Designing a minibinder against a Streptomyces 2TM effector protein

The target is the SMODS and SLOG-associating 2TM effector domain-containing protein from Streptomyces.

Target sequence: MSLIPDGIPESHRAIAQEADRIHESALWSAQGQFEQAKLWRLINLMLGVPAAALAAISGGTALGGDLGIWPGVLALISAAFSATLTTVNASRRMTQAQASASAYLELQTAARQFLTIDLADLSREDARDALRNLTNTRDELNKTSDPPGRLAYKKSSKNISGGGQSYATDEGE

Starting design, a minibinder of 74 residues: SDEMMEEFVEFLADFIENAEDDNVEDYIRRFNEMLAKYDDDPEETEIMKIPYILWFLLALALFHIKEYLRRHHN

All structures and binding effects described here are predicted in silico, and none is measured.

Trial 1. What happens with L58I, which swaps a leucine in the binder's third helix for its isomer?

Result: a large predicted loss, so the starting design stays. Binder Leu58 rests against Leu54 of the target, whereas the Ile58 variant cannot be placed on the target with confidence. Isoleucine is just as hydrophobic but branches closer to the backbone, which suggests that shape matters here.

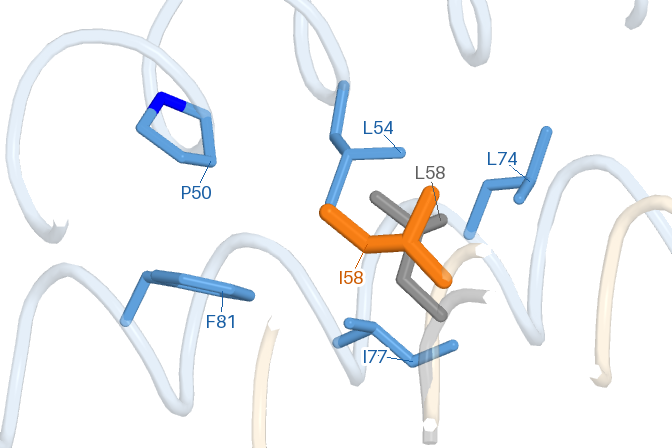
L58I, with the old side chain in gray, the new one in orange, and target Pro50, Leu54, Leu74, Ile77 and Phe81 in blue. Only one of the repeated predictions is pictured each time, with dashes for its possible hydrogen bonds; the text goes by what most predictions agree on, which may be fewer bonds.

Trial 2. How does M48V, a shorter side chain earlier in the same helix, compare?

Result: the edit is predicted to be neutral and is not kept. Binder Met48 lies against target Leu39 and Ile43, while valine reaches only Leu39. The contact with Ile43 appears dispensable in this design.

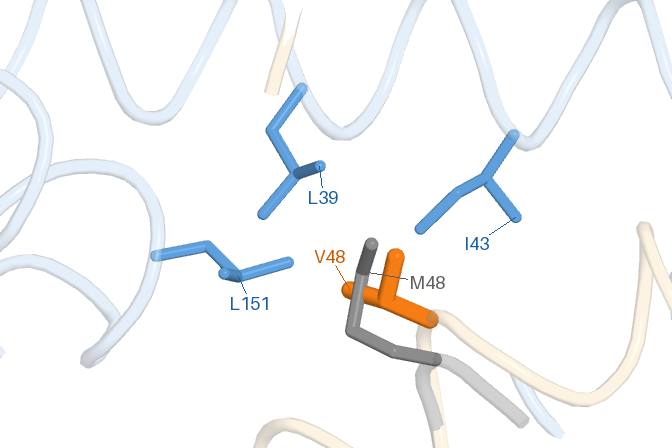
M48V beside target Leu39, Ile43 and Leu151.

Trial 3. What does S1F do, placing an aromatic ring in the loop at the binder's N-terminus?

Result: it underperforms in silico by a wide margin and is dropped. Binder Ser1 only grazes target Leu39, yet with phenylalanine no reliable binding arrangement emerges. Such a faint original contact does not explain so large an effect.

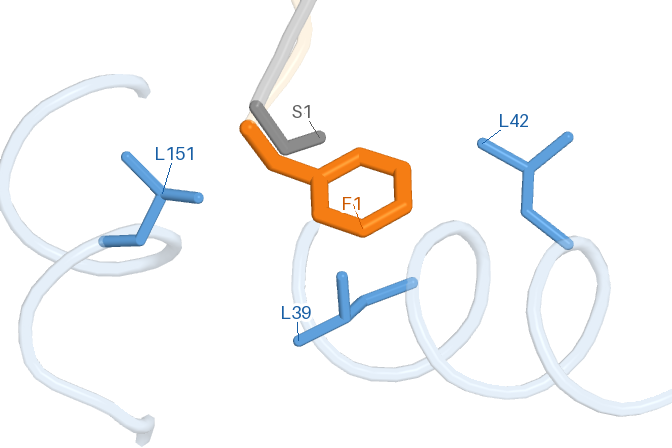
S1F with target Leu39, Leu42 and Leu151.

Trial 4. What comes of L54I, in the middle of the binder's third helix?

Result: the edit is predicted to be strongly deleterious and is discarded. Binder Leu54 sits against Ala80 and Phe81 on a target helix, and with isoleucine the binder's placement becomes uncertain. Leucine, which forks farther from the backbone, may fit more readily over the small alanine and beside the aromatic ring.

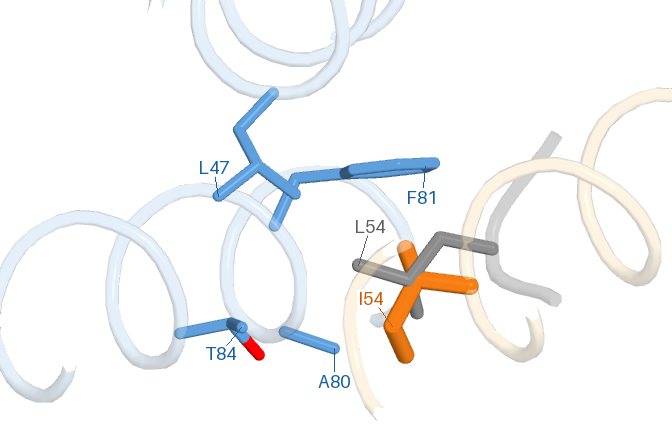
L54I among target Leu47, Ala80, Phe81 and Thr84.

Trial 5. How does the design respond to A61M, which lengthens a small side chain in the third helix?

Result: with a large predicted loss, so alanine stays. Binder Ala61 lightly brushes target Trp70 and Ile77, and the methionine variant has no dependable modelled position on the target. The helices may approach too closely here to leave room for a long side chain.

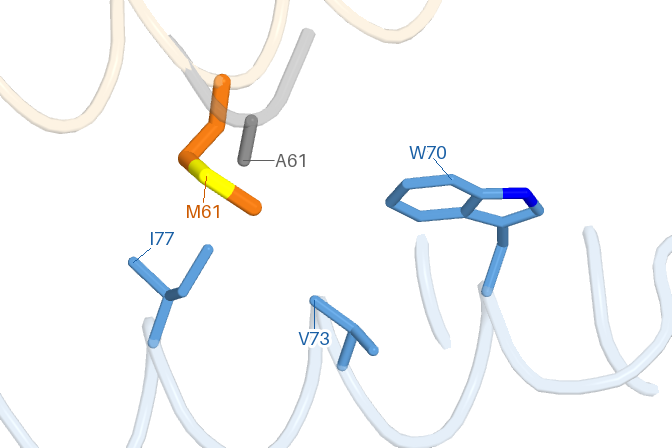
A61M near target Trp70, Val73 and Ile77.

Trial 6. What if binder position 58 takes an aromatic ring, through L58F?

Result: the variant greatly underperforms the starting design in silico and is set aside. The contact between binder Leu58 and target Leu54 gives way to a complex too uncertain to interpret. As with isoleucine, being hydrophobic is apparently not enough, and a rigid, flat ring may not match the space leucine occupies.

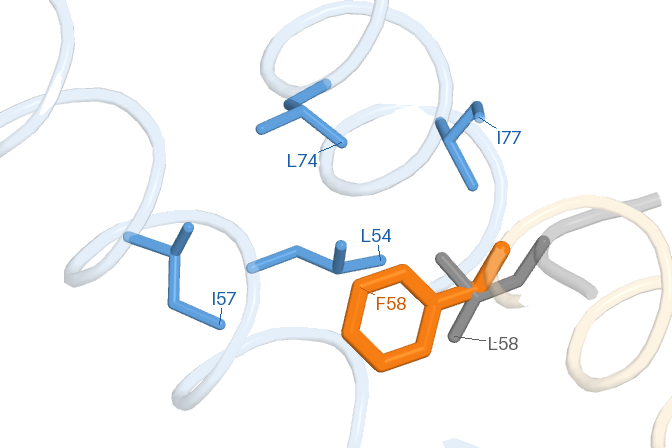
L58F with target Leu54, Ile57, Leu74 and Ile77.

Trial 7. And what of L58Y, whose ring carries a hydroxyl?

Result: another large predicted loss, and leucine is retained. Again no trustworthy arrangement replaces the one in which binder Leu58 meets target Leu54. Isoleucine, phenylalanine and tyrosine differ in size and polarity but share an outcome, so the simplest inference is that this site favors leucine's particular shape.

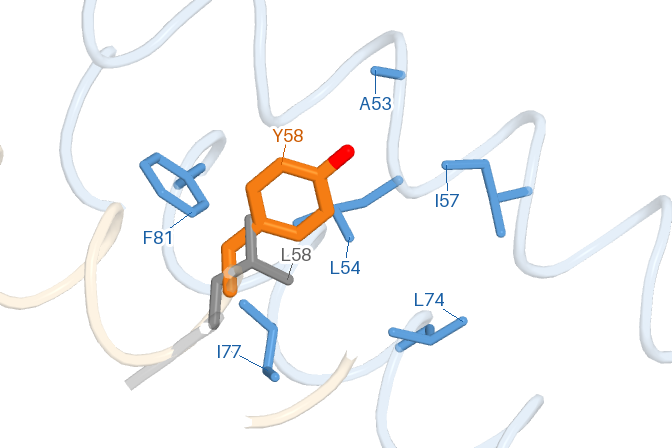
L58Y amid target Ala53, Leu54, Ile57, Leu74, Ile77 and Phe81.

Trial 8. What is the effect of L54S, a small polar residue in the middle of the third helix?

Result: it is predicted to be highly deleterious and is rejected. Where binder Leu54 covers target Ala80 and Phe81, the serine variant yields no credible docking. Serine probably offers too little nonpolar surface for this patch. Taken with L54I, this suggests that both bulk and shape count.

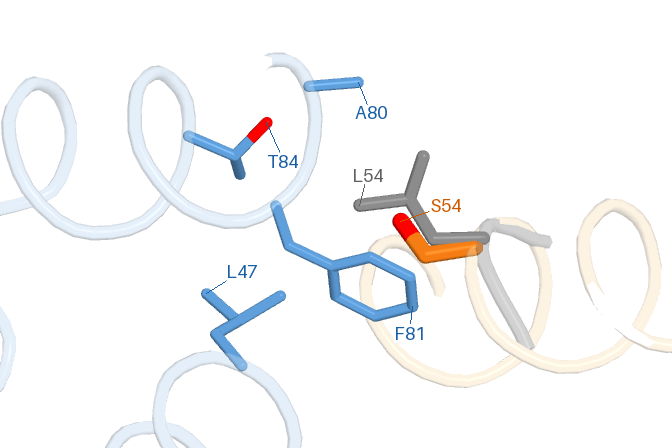
L54S, with the variant laid onto the earlier design's pose, beside target Leu47, Ala80, Phe81 and Thr84.

Trial 9. How does L57I fare, exchanging leucine for isoleucine at another position in the third helix?

Result: a predicted gain, making this the best design so far. Binder Leu57 hardly reaches target Ile77, whereas Ile57 settles against it, and binder Leu54 gains a contact with target Thr84. The earlier branch seems to put hydrophobic surface where the target helix can meet it. The same swap gives large predicted losses at binder positions 54 and 58, so a conservative edit has to be judged site by site.

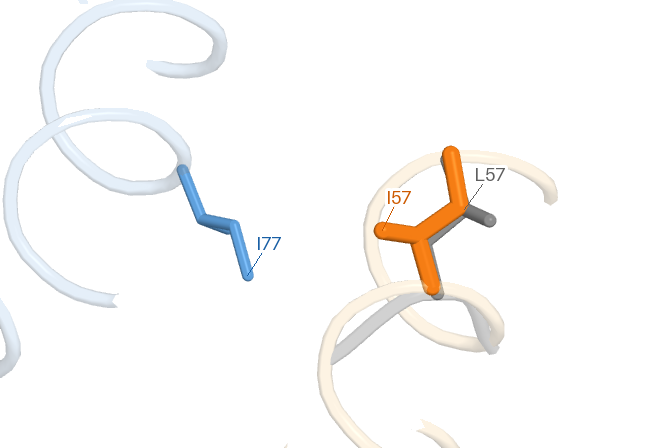
L57I next to target Ile77.

Trial 10. With L57I in place, what follows from D41N, which removes a negative charge in the loop before the third helix?

Result: the variant underperforms the best design so far in silico, and aspartate stays. Binder Asp41 has a marginal contact with target Leu151, and Asn41 has no consistent partner on the target. The charge may help through longer-range attraction or by shaping the loop, but the contacts do not settle the cause.

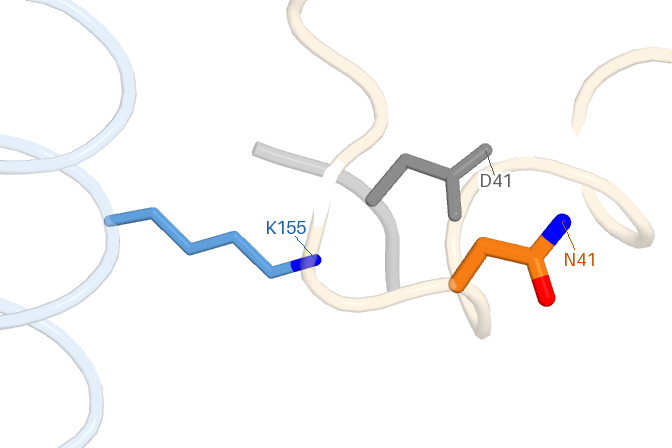
D41N, with the old binder laid onto the new pose, near target Lys155.

Trial 11. What does Y52L bring, trading an aromatic side chain in the third helix for an aliphatic one?

Result: the edit is predicted to be beneficial, and L57I+Y52L becomes the best design so far. Binder Tyr52 leans on target Met46, which Leu52 only skims. Meanwhile Met5, in the binder's first helix, shifts from target Leu42 to Met46. Removing the ring may make room for that shift, and leucine also favors helix formation, so less direct contact need not mean weaker predicted binding.

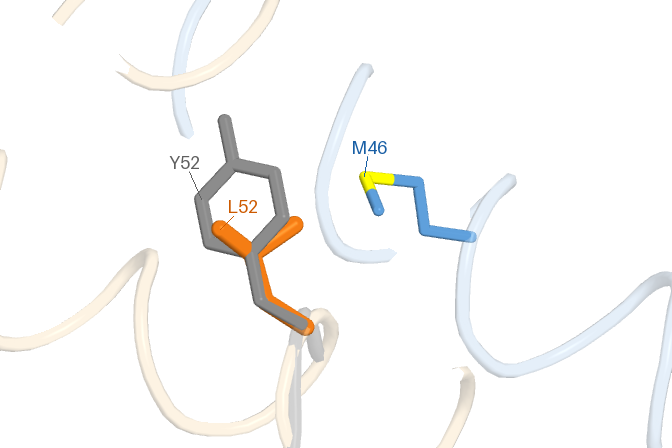
Y52L, with the old binder laid onto the new pose, beside target Met46.

Trial 12. What happens when Y68F removes a hydroxyl near the end of the third helix?

Result: essentially no predicted change, and the edit is not carried forward. Binder Tyr68 and Phe68 both lie against Leu67, in a target loop, and nearby target Trp70. The ring seems to supply the contact, with little help from the hydroxyl.

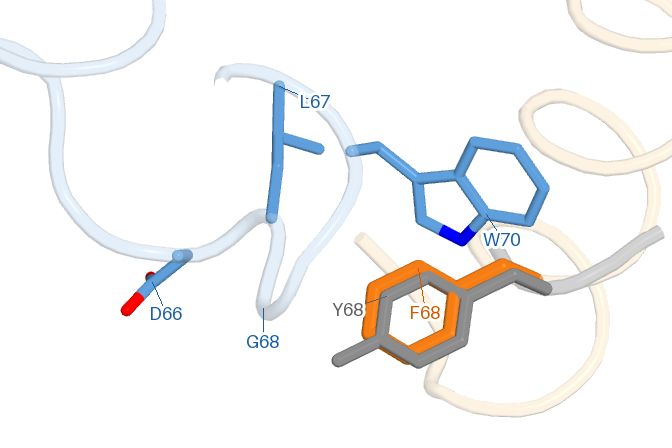
Y68F with target Asp66, Leu67, Gly68 and Trp70.

Trial 13. How does W55F, a smaller aromatic residue in the middle of the third helix, compare?

Result: the predicted loss is large, so tryptophan stays. Binder Trp55 hydrogen-bonds to the backbone of target Met46 and presses against target Pro50 and Phe81. Phenylalanine touches the same residues but cannot form the bond. Elsewhere, binder Met48 picks up target Leu39, and binder Pro51 loses target Ile43. The missing bond may contribute, but so may a poorer fit of the smaller ring and the shift in neighboring contacts.

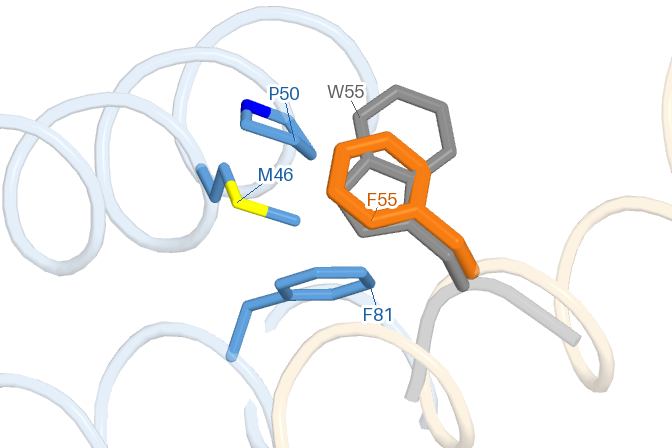
W55F among target Met46, Pro50 and Phe81.

Trial 14. What about E44W, which replaces an acidic residue near the start of the third helix with a bulky aromatic one?

Result: it is predicted to be neutral, and glutamate remains. Binder Glu44 lies along target Leu39 and Leu151. Tryptophan keeps Leu39 and exchanges Leu151 for target Trp40, while binder Met48 loses its contact with target Leu42. These changes may simply offset one another.

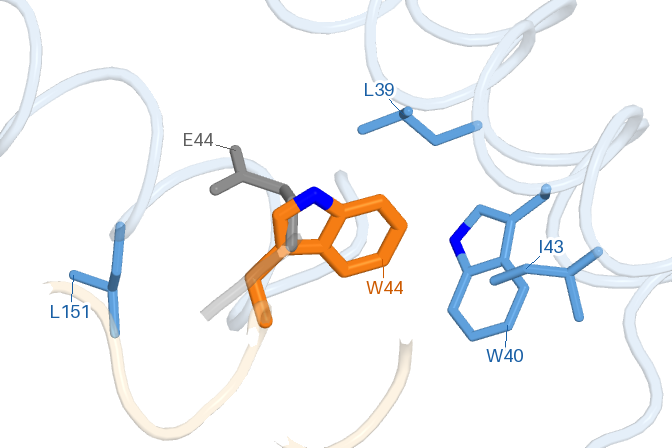
E44W beside target Leu39, Trp40, Ile43 and Leu151.

Trial 15. What does L62V do, shortening a side chain in the later part of the third helix?

Result: the variant performs about as well in silico as the best design so far, which stays unchanged. Binder Leu62 just brushes target Leu74, and valine makes no lasting contact. This position appears to contribute little to the interface.

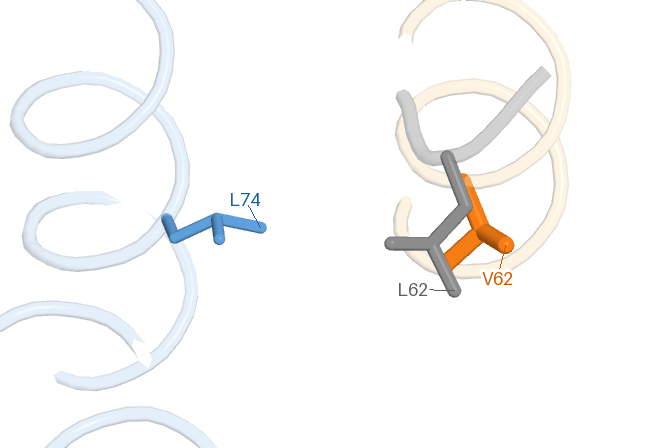
L62V near target Leu74.

Trial 16. What if W55Y puts a tyrosine at binder position 55?

Result: the edit is predicted to be strongly deleterious and is not adopted. Like Trp55, binder Tyr55 hydrogen-bonds to the backbone of target Met46 and meets target Pro50 and Phe81, and it also rests against Met46. As with W55F, binder Met48 gains target Leu39 while binder Pro51 loses target Ile43. A hydrogen bond alone is therefore not enough, and the size and geometry of tryptophan's double ring are the likelier requirement.

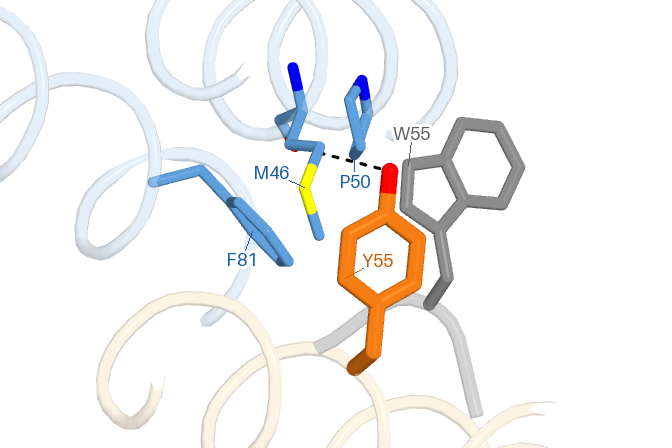
W55Y with target Met46, Pro50 and Phe81.

Trial 17. How does the design take P42D, an acidic residue in place of proline in the loop before the third helix?

Result: there is no appreciable predicted gain or loss, and proline stays. Binder Pro42 has no persistent contact with the target, and Asp42 only grazes target Leu151. Binder Met48 also loses its contact with target Met46. Neither change seems to count for much, unless they cancel.

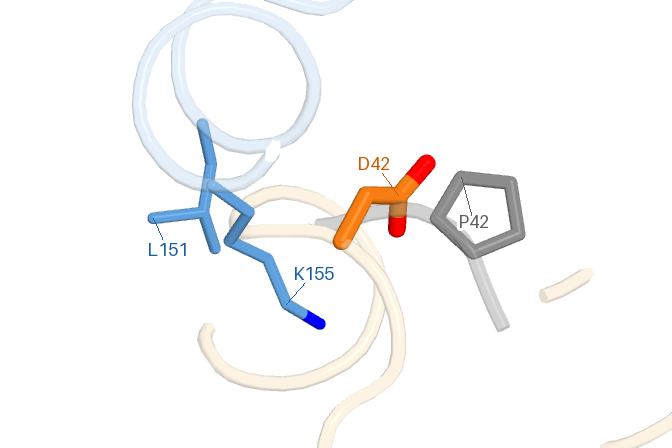
P42D near target Leu151 and Lys155.

Trial 18. What comes of P51V, which replaces a proline inside the third helix?

Result: the variant outperforms the best design so far in silico, and the edit is kept. Binder Pro51 contacts target Ile43, Met46 and Leu47, and valine retains Met46 and Leu47. Binder Glu44 gains a hydrogen bond to target Gln36 and binder Ile47 now meets target Val88, although binder Met48 loses target Met46. Proline lacks the backbone NH that a regular helix uses, so valine may let the start of this helix sit better while keeping the site hydrophobic.

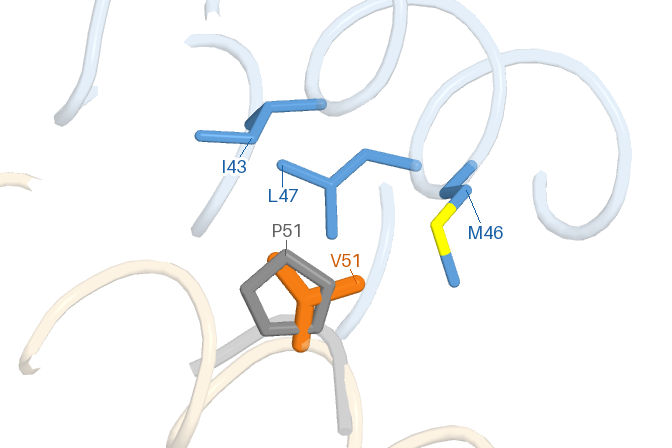
P51V beside target Ile43, Met46 and Leu47.

The best design overall carries Y52L+L57I+P51V. It far outperforms the starting design in silico, and its interface is predicted with confidence.

Final sequence: SDEMMEEFVEFLADFIENAEDDNVEDYIRRFNEMLAKYDDDPEETEIMKIVLILWFILALALFHIKEYLRRHHN

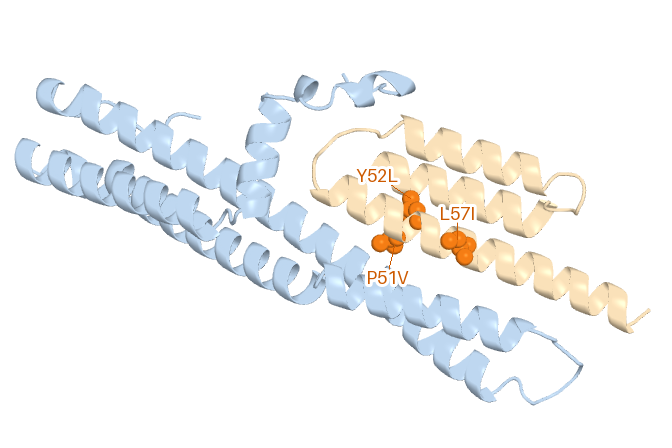
The whole final complex, with the target in pale blue, the binder in pale orange, and the side chains that differ from the start as orange spheres.

Against this target, the predictions favor a long, mostly hydrophobic helix face laid along the target's helices. At its center, binder Leu54 covers target Ala80, Phe81 and Thr84, and binder Leu58 meets target Leu54. Binder Trp55 lies against target Met46, Pro50 and Phe81 and hydrogen-bonds to the Met46 backbone. Around this core the predictions prefer aliphatic side chains: isoleucine at binder position 57 against target Ile77, valine rather than proline at 51 against target Met46 and Leu47, and leucine rather than tyrosine at 52, with binder Met5 reaching target Met46.

Toward the end of the helix, binder His64, Ile65, Tyr68 and Leu69 cover the patch formed by target Leu67, Trp70 and Leu74, and either tyrosine or phenylalanine serves at 68. Near its start, binder Ile47 and Met48 gather around target Ile43, binder Glu43 forms a salt bridge with target Arg93, and binder Glu44 hydrogen-bonds to target Gln36, though no trial isolates the value of these polar contacts. Binder positions 42, 44, 48 and 62 tolerate the edits tried.

The predictions argue against replacing binder Leu54, Trp55 or Leu58, even with close chemical relatives. They also disfavor a long methionine in place of binder Ala61, a phenylalanine at the binder's N-terminus and, less strongly, asparagine in place of binder Asp41.